# Side-chain swaps in an antibody Fv against a bacterial DUF2442 protein

The target was a bacterial DUF2442 domain-containing protein: MGILALSADERVRDVRVSEDTLMVDLMDGRTISVPLVWYPRLFGGTAKQRSNWKVCAAGYGIHWPDLDEDLSTEGLLRGAPAPARSARRLTIRSRQRRKAR

The starting Fv, its heavy chain (HC) and light chain (LC) each numbered sequentially: VH: QVQLVQSGAEVKKPGSSVKVSCKASGGTFSYRLLSWVRQAPGQGLEYLGWIHINNGVTKYNEKFKGRVTITADKSTSTAYMELSSLRSEDTAVYYCARPGSSSDGDDNPFRYWGQGTMVTVSS VL: DVVMTQSPLSLPVTLGQPASISCRSSQSLLLGNGNSALYWFQQRPGQSPRRLIYKASNRASGVPDRFSGSGSGTDFTLKISRVEAEDVGVYYCMQDWPFPMTFGQGTKLEIK

A model of the two together, with the target as the first chain:
Amino acid sequence: MGILALSADERVRDVRVSEDTLMVDLMDGRTISVPLVWYPRLFGGTAKQRSNWKVCAAGYGIHWPDLDEDLSTEGLLRGAPAPARSARRLTIRSRQRRKAR
Amino acid sequence: QVQLVQSGAEVKKPGSSVKVSCKASGGTFSYRLLSWVRQAPGQGLEYLGWIHINNGVTKYNEKFKGRVTITADKSTSTAYMELSSLRSEDTAVYYCARPGSSSDGDDNPFRYWGQGTMVTVSS
Amino acid sequence: DVVMTQSPLSLPVTLGQPASISCRSSQSLLLGNGNSALYWFQQRPGQSPRRLIYKASNRASGVPDRFSGSGSGTDFTLKISRVEAEDVGVYYCMQDWPFPMTFGQGTKLEIK
């Protein structure tokens, strides 16, 4: 089926989880693909637990009952992972360079 | 076991703001969506919006756009709903609600409800 | 917004008799997996709402088996097979597809 939406519709249509990737299809035809490691509870789950998802929050959320995790399509589109890894790494590298002096 | 305890009743003047708190205990706070719903006296239920506790992402009913702000503080397990530019029709009981965990055995978006906070707007 | 219409709005019932409440949505609530995003809540006098039925037909844990839900798509029914005194209150249907979530007007169940 091709894209039929003329405007955004960020409700979840489908979810697929691989060993390293979470893929979320939206009702408007877009697909969001994010690294699974951004979501430690999903990453730490079994394939069966990851596949057991349900739509929630009026279509804008995804719930994994076995892992007690919710994600939102708005959060996925913003790139809002569980940790803020990049800022901490930059801070650490700055200190390491100063010490080497 | 999970409890949602809300702040006490408030009486407000039109044009002012109110901030209602919802403190969670007895469960995992940070990985589920938390919602706010209101009920005017003698009337039905009306949905305001939700917050994803872990990352602060919100979604608001457009009826309240610009007037409602939902926030959360993970360190105190407390969510907040602030409603500004109050009008008499904002007089209602305000509820927080959240879904259950996998241990609860059902899939209901409003498994747990707070006790409600009466907000009265009168001049 | 999706309009949820309940019928009847007032439901006097003789103790021990069955009760039936209708809920209709202005749009289909059918999800891709065949479930319907329709929920029932009970609000006893002076209390917060409490969950009753999820996904149209599943009783929440702790809900007596005299409560049952049915329907799909746009038309849904809540039934109580034998009304008890503790069932007095207001019953709401709610849809969770799409945003914002919307509720029916409520059905007030009373013992006559």
């Amino acid at each position: 089926m091709g894209i039929l939406a003329l405007s955004a519709d960020e409700r979840v249509r489908d979810v697929r989880v691989s060993e390293d990737t979470l893929m979320v299809d939206l009702m408007d035809g877009r697909t969001i693909s994010v690294p699974l490691v951004w979501y430690p509870r999903l990453f730490g789950g079994t394939a069966k637990q990851r596949s057991n998802w349900k739509v929630c929050a009026a279509g804008y959320g995804i719930h994994w009952p076995d892992l007690d995790e919710d994600l939102s399509t708005e959060g996925l589109l913003r790139g809002a992972p569980a940790p803020a890894r990049s800022a901490r790494r930059l801070t650490i590298r700055s200190r390491q360079r100063r010490k080497a002096r | 076991q999970v409890q949602l305890v809300q702040s006490g009743a408030e009486v407000k003047k039109p044009g002012s703001s109110v901030k209602v708190s919802c403190k969670a205990s007895g469960g995992t706070f940070s990985y589920r969506l938390l919602s706010w719903v209101r009920q005017a006296p003698g009337q039905g239920l009306e949905y305001l919006g939700w917050i994803h506790i872990n990352n602060g992402v919100t979604k608001y009913n457009e009826k309240f756009k610009g007037r409602v702000t939902i926030t959360a503080d993970k360190s105190t397990s407390t969510a907040y709903m602030e409603l500004s530019s109050l009008r008499s029709e904002d007089t209602a009981v305000y509820y927080c609600a959240r879904p259950g965990s996998s241990s609860d055995g059902d899939d209901n978006p409003f498994r747990y409800w707070g006790q409600g906070t009466m907000v009265t707007v009168s001049s | 917004d999706v309009v949820m219409t309940q019928s009847p709005l007032s439901l006097p019932v003789t103790l021990g008799q069955p009760a039936s409440i209708s809920c209709r949505s202005s749009q289909s609530l059918l999800l891709g997996n065949g479930n319907s995003a329709l929920y029932w809540f009970q609000q006893r006098p002076g209390q917060s709402p409490r969950r009753l039925i999820y996904k149209a037909s599943n009783r929440a844990s702790g809900v007596p088996d005299r409560f049952s839900g049915s329907g799909s798509g746009t038309d849904f029914t809540l039934k109580i097979s034998r009304v008890e005194a503790e069932d007095v209150g207001v019953y709401y249907c709610m849809q969770d597809w799409p945003f914002p979530m919307t509720f029916g007007q409520g059905t007030k169940l009373e013992i006559k």

All complexes described here were modeled, and all binding outcomes were predicted from them rather than measured.

## The HC loops near target D68 and D70

The first trial made the swaps HC G100L + HC S102T in CDR3, and predicted engagement of the target waned relative to the starting design, which served as the baseline. HC G100 had grazed target H63 and D68, while HC S102 had rested against target P65 and hydrogen-bonded to its backbone. The variant could not be placed reliably. Added bulk may have crowded the loop, but neither swap was tested alone.

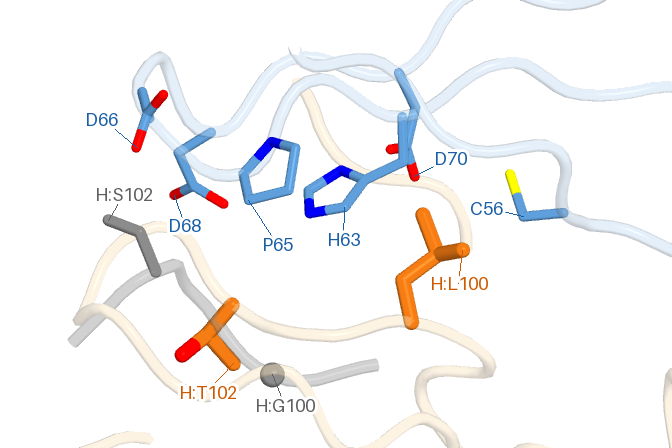
HC G100L + HC S102T overlaid on the earlier pose near target H63, P65 and D68, with old side chains gray, new ones orange and target residues blue. Only one of the repeated predictions is pictured each time, with dashes for its possible hydrogen bonds; the text follows the consensus of the predictions, so the two can differ.

With HC R32K + HC L33S in CDR1, predicted binding came out weaker than for the baseline. HC R32 had formed salt bridges with target D68 and D70 and a hydrogen bond with target H63, and HC L33 had leaned on target D70. No dependable complex emerged. Lysine keeps the charge but lacks arginine's broad hydrogen-bonding group, a possible cost that could not be separated from the neighboring swap.

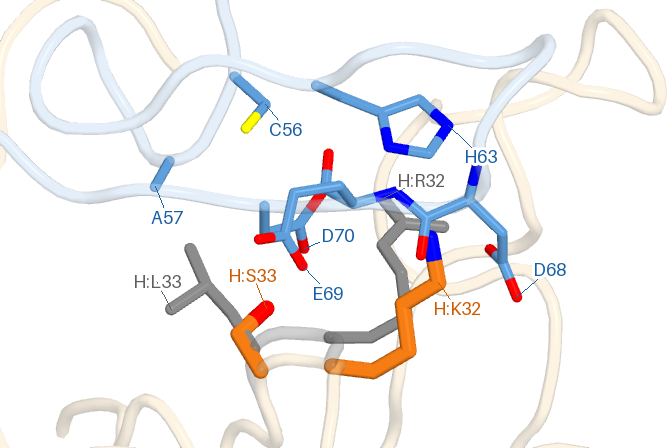
HC R32K + HC L33S overlaid on the earlier pose, with target H63, D68 and D70.

Relative to the baseline, HC L33S alone was predicted to disfavor complex formation, and its binding position was uncertain. The leucine's hydrogen bond to target D70 had come from its backbone, which serine shares. The likelier loss was therefore the large nonpolar side chain and the packing it supplied.

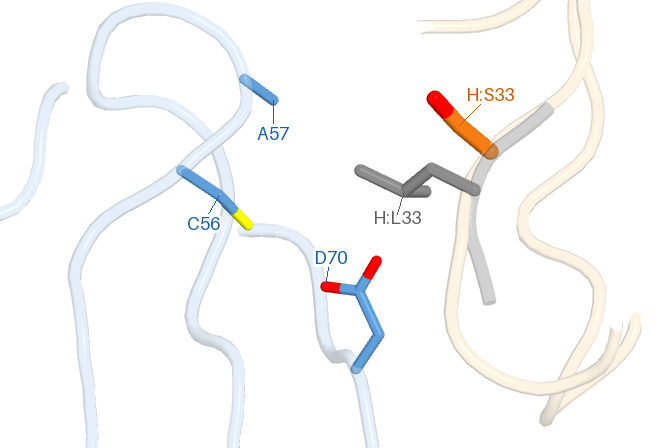
HC L33S beside target C56, A57 and D70.

## LC CDR3 and HC CDR1

For the LC W97Y variant, computed engagement of the target waned. The CDR3 tryptophan had lain against target R11, V55 and G59. Tyrosine's smaller ring and polar hydroxyl may have suited that surface less well, but without a trustworthy model of the variant the cause stayed open.

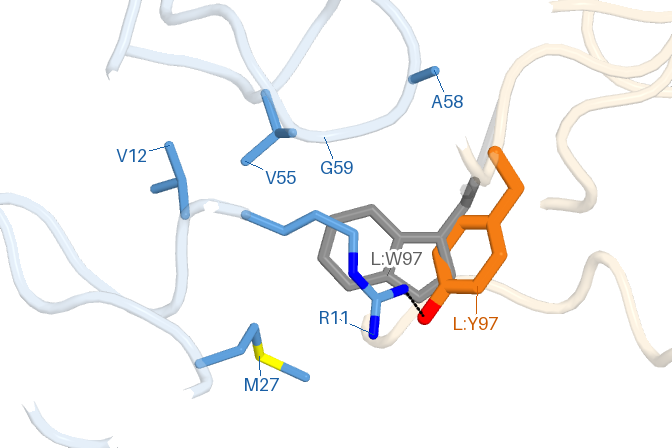
LC W97Y among target R11, V55 and G59.

With HC T28S + HC L33T, modeled binding came out weaker than for the baseline. HC T28 had only brushed target R41 and D68, whereas HC L33 had sat against target D70. The new contacts could not be established. The result was consistent with a small polar residue being a poor fit at HC 33, although HC T28S may have contributed.

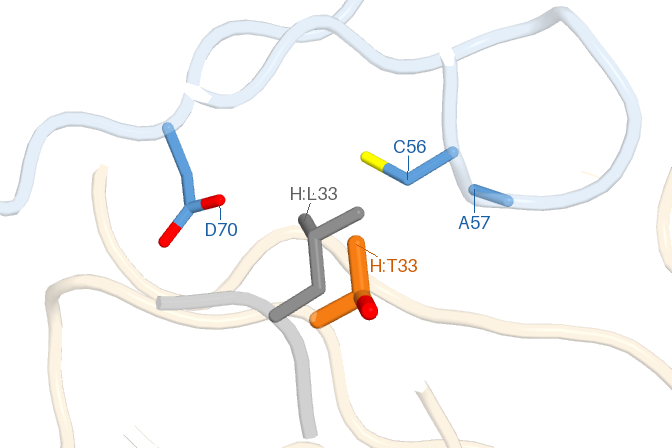
HC L33T beside target C56, A57 and D70.

Relative to the baseline, LC D96F seemed in the predictions to disfavor complex formation. The aspartate had nestled against target A57 and A58 and hydrogen-bonded to the latter's backbone. Phenylalanine is bulkier and its side chain cannot make that bond, which may be why no convincing arrangement was found.

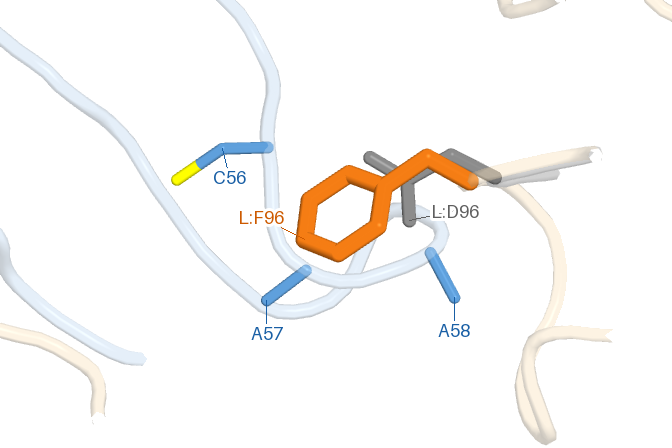
LC D96F overlaid on the earlier pose, with target C56, A57 and A58.

## HC CDR2 and the LC contacts with target A58

For the HC N55E variant, predicted engagement of the target intensified greatly. The CDR2 asparagine had simply rested on target A80. Glutamate kept that contact, reached target S72 and P81, and hydrogen-bonded to both the side chain and the backbone of target S72. Its extra length probably brought a good hydrogen-bond acceptor within range of these donors.

Elsewhere, HC S102 gained hydrogen bonds with target P65 and D66, while some packing was lost, as was the salt bridge from HC K59 to target E74. This variant became the baseline.

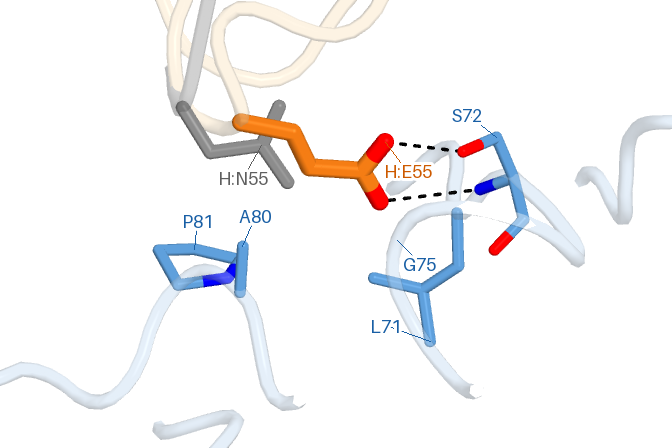
HC N55E with target S72, A80 and P81.

With LC D96Y, predicted binding came out far weaker than for the new baseline. The aspartate had still been hydrogen-bonded to the backbone of target A58, and the variant had no reliable placement. Since tyrosine and phenylalanine both fared poorly, this position appeared to favor a short polar group over a ring, even a ring bearing a hydroxyl.

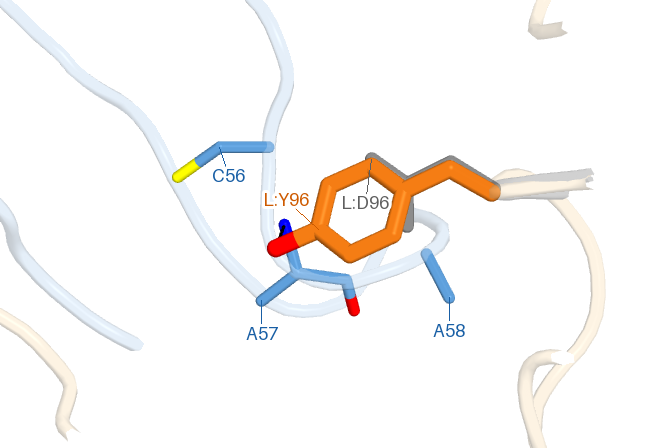
LC D96Y beside target C56, A57 and A58.

Relative to the baseline, LC F99L was predicted to strongly disfavor complex formation. The phenylalanine had packed against target A58 and Y60, and the leucine's contacts could not be determined. Both side chains are hydrophobic, so the flat aromatic face was probably what mattered beside the target's tyrosine.

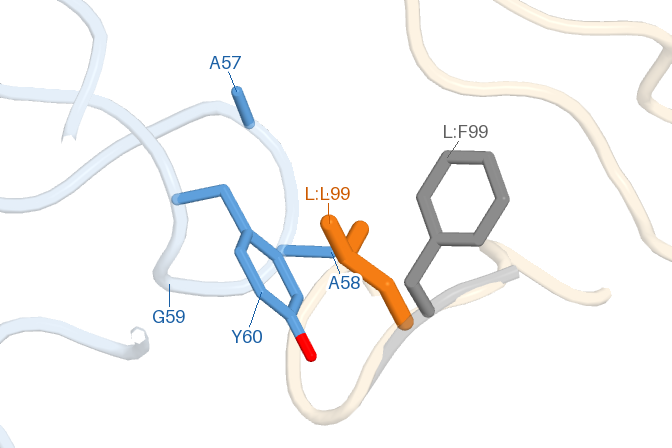
LC F99L overlaid on the earlier pose, with target A58 and Y60.

For the HC Y31F + LC F99L variant, computed engagement of the target waned sharply, and the model gave no firm geometry. HC Y31 had lain against target R41 and E69, with a main-chain hydrogen bond to the backbone of target D70. Because LC F99L had caused a large drop by itself, this trial said little about the tyrosine's hydroxyl.

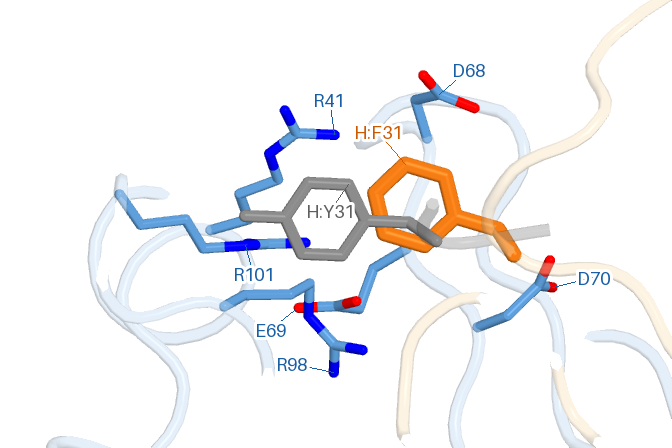
HC Y31F near target R41, E69 and D70.

With HC V57I, modeled binding came out about equal to the baseline. Valine had touched target E74, and isoleucine, larger by one carbon, also reached target G75. The extra contact brought no evident benefit, and valine stayed.

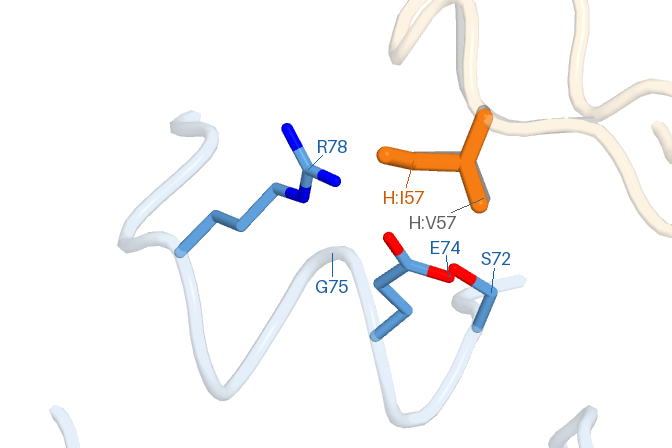
HC V57I beside target E74, G75 and R78.

## The HC loops near target P65 and P81

Relative to the baseline, HC N54I + HC S102F was expected to strongly disfavor complex formation. HC N54 had rested on target P81, while HC S102 had hydrogen-bonded with target P65 and D66. The variant yielded no credible complex. Replacing a small hydroxyl-bearing side chain with a large ring plausibly disrupted this close polar fit, though the effect of HC N54I was not isolated.

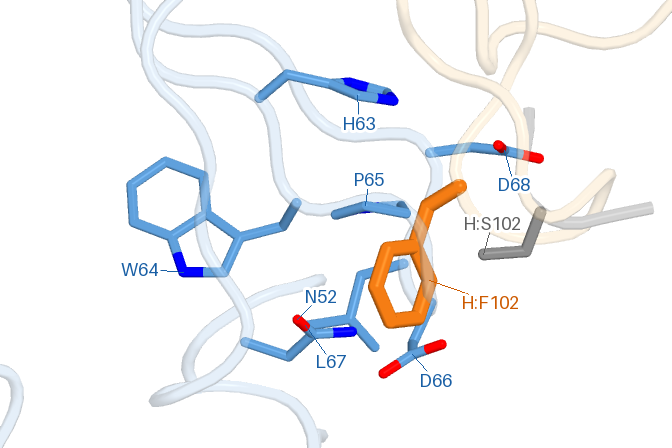
HC S102F overlaid on the earlier pose, with target P65, D66 and D68.

Predicted engagement of the target by the HC G100P variant persisted essentially unchanged. Glycine had skimmed target H63, and proline skimmed target H63 and D68. Nearby, HC S102 traded contacts with target P65 and D66 for hydrogen bonds to target D68. These shifts may have balanced out, and the swap was not kept.

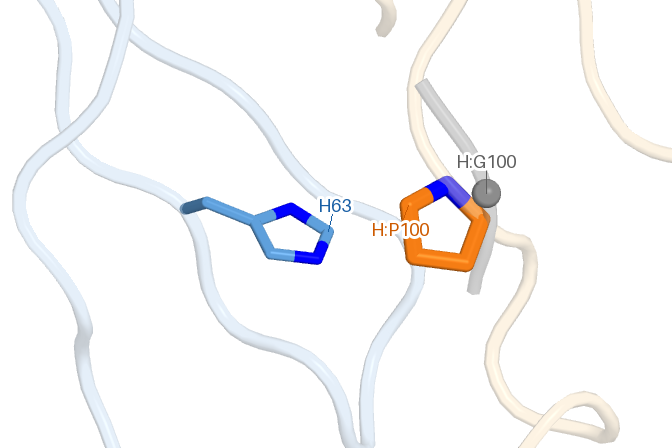
HC G100P next to target H63.

## The surface around target R11, S72 and Y60

With LC P98Q, predicted binding came out stronger than for the baseline. The residue's own contacts did not explain this, as proline and glutamine both made only glancing contact with target R11 and A58. However, the backbone of neighboring LC W97 gained a hydrogen bond to target R11, so removing proline's rigid ring may have let the loop adjust. LC P98Q joined HC N55E in the baseline.

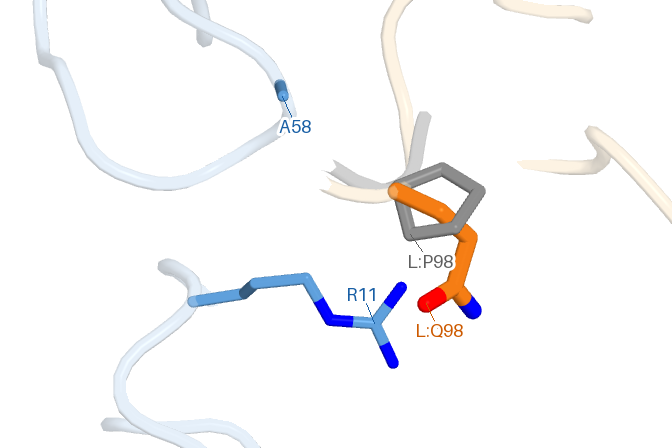
LC P98Q near target R11 and A58.

Relative to that baseline, HC L33F + LC Q98D was predicted to favor complex formation. Where HC L33 had contacted only target D70, phenylalanine also spread across target C56, A57, G61 and S72, although its backbone no longer bonded to target D70. LC D98 turned a marginal contact with target R11 into packing and a salt bridge. Among other shifts, HC W50 lost contact with target S72 and gained a hydrogen bond to the backbone of target A57.

A ring covering mostly small residues and an acid facing an arginine were both plausible gains, but the trial could not divide the credit. Both swaps were carried forward.

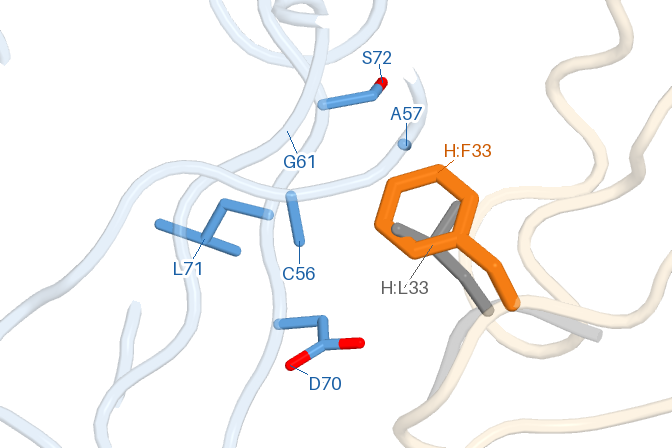
HC L33F among target C56, A57, G61, D70 and S72.

For the HC E55Y variant, modeled engagement of the target waned. Tyrosine hydrogen-bonded to target E69 and lay against target L71, A82 and P83, but gave up glutamate's bonds to target S72. HC Y31 also lost its contact with target R41 and its backbone bond to target D70. The new contacts apparently did not make up for those they displaced.

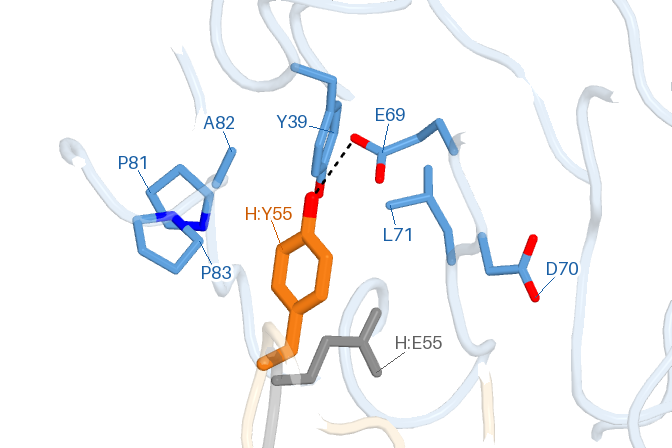
HC E55Y with target E69, L71, A82 and P83.

With LC W97L, computed binding came out about equal to the baseline. Tryptophan had packed against target R11 and bonded to it through the main chain, whereas leucine only grazed target R11, A58 and G59. These contacts did not explain why leucine was tolerated when tyrosine had not been. The baseline had changed, however, and LC D98 may have made the tryptophan less important by holding target R11 itself. Tryptophan was retained.

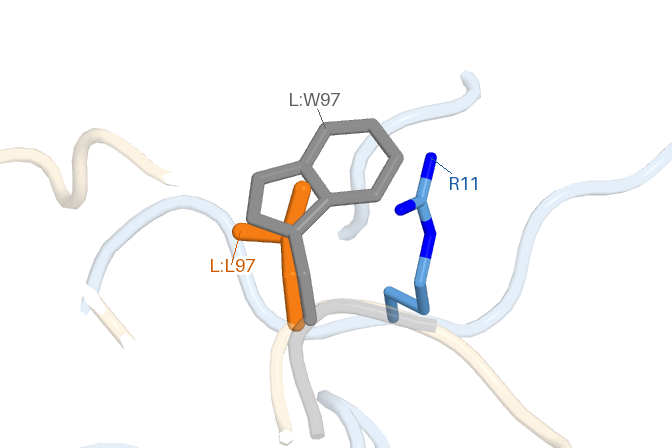
LC W97L next to target R11.

Relative to the baseline, LC F99W seemed to leave predicted complex formation unaffected. Tryptophan lay against target A58 and Y60 just as phenylalanine had, while hydrogen bonds were both gained and lost in the HC. Set beside the leucine result, this suggested that the site called for an aromatic ring and accepted either size. Phenylalanine stayed.

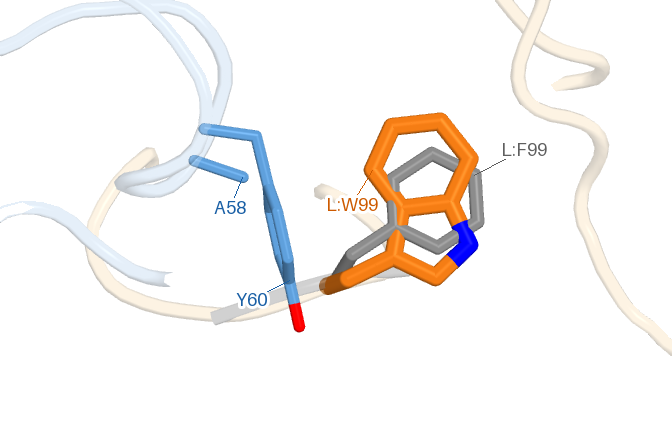
LC F99W beside target A58 and Y60.

## The whole interface

The best design overall differed from the start by HC L33F + HC N55E + LC P98D. It had a confidently modeled interface and was predicted to bind far better than the starting design.

Its sequence was: VH: QVQLVQSGAEVKKPGSSVKVSCKASGGTFSYRFLSWVRQAPGQGLEYLGWIHINEGVTKYNEKFKGRVTITADKSTSTAYMELSSLRSEDTAVYYCARPGSSSDGDDNPFRYWGQGTMVTVSS VL: DVVMTQSPLSLPVTLGQPASISCRSSQSLLLGNGNSALYWFQQRPGQSPRRLIYKASNRASGVPDRFSGSGSGTDFTLKISRVEAEDVGVYYCMQDWDFPMTFGQGTKLEIK

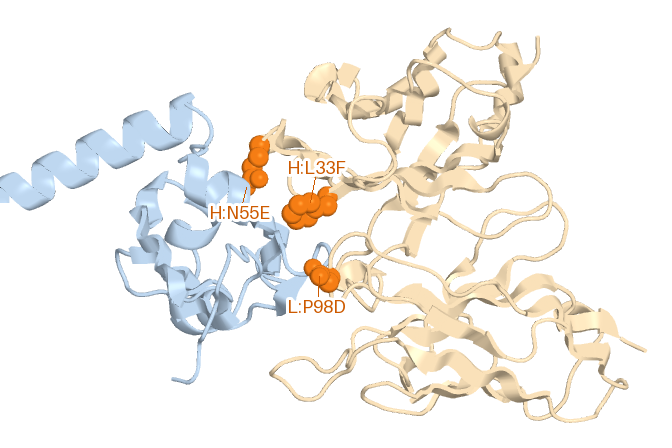
The whole final complex, with the target pale blue, the binder pale orange and the side chains of HC L33F + HC N55E + LC P98D as orange spheres.

On the HC, the predictions favored glutamate at position 55, where it could hydrogen-bond to target S72. They also pointed to a large hydrophobic residue at HC 33 and an acid at LC 98 facing target R11, although phenylalanine and aspartate were only tested there together. The other preferences were an aromatic ring at LC 99 against target A58 and Y60, a short polar side chain at LC 96 and, less certainly, serine at HC 102.

The final model also paired HC R32 with target D68 and D70, and HC D107 with target K54, through salt bridges, while HC Y31 and HC H52 hydrogen-bonded to the backbone of target D70. None of these positions was swapped alone.

The predictions argued against small polar residues at HC 33, aromatic rings at LC 96, leucine at LC 99, proline at LC 98, and tyrosine at HC 55 or, in the starting design, at LC 97. Overall, they favored a binder that covered the target's A57 to G61 stretch with aromatic side chains and met its charged groups and S72 with complementary polar ones.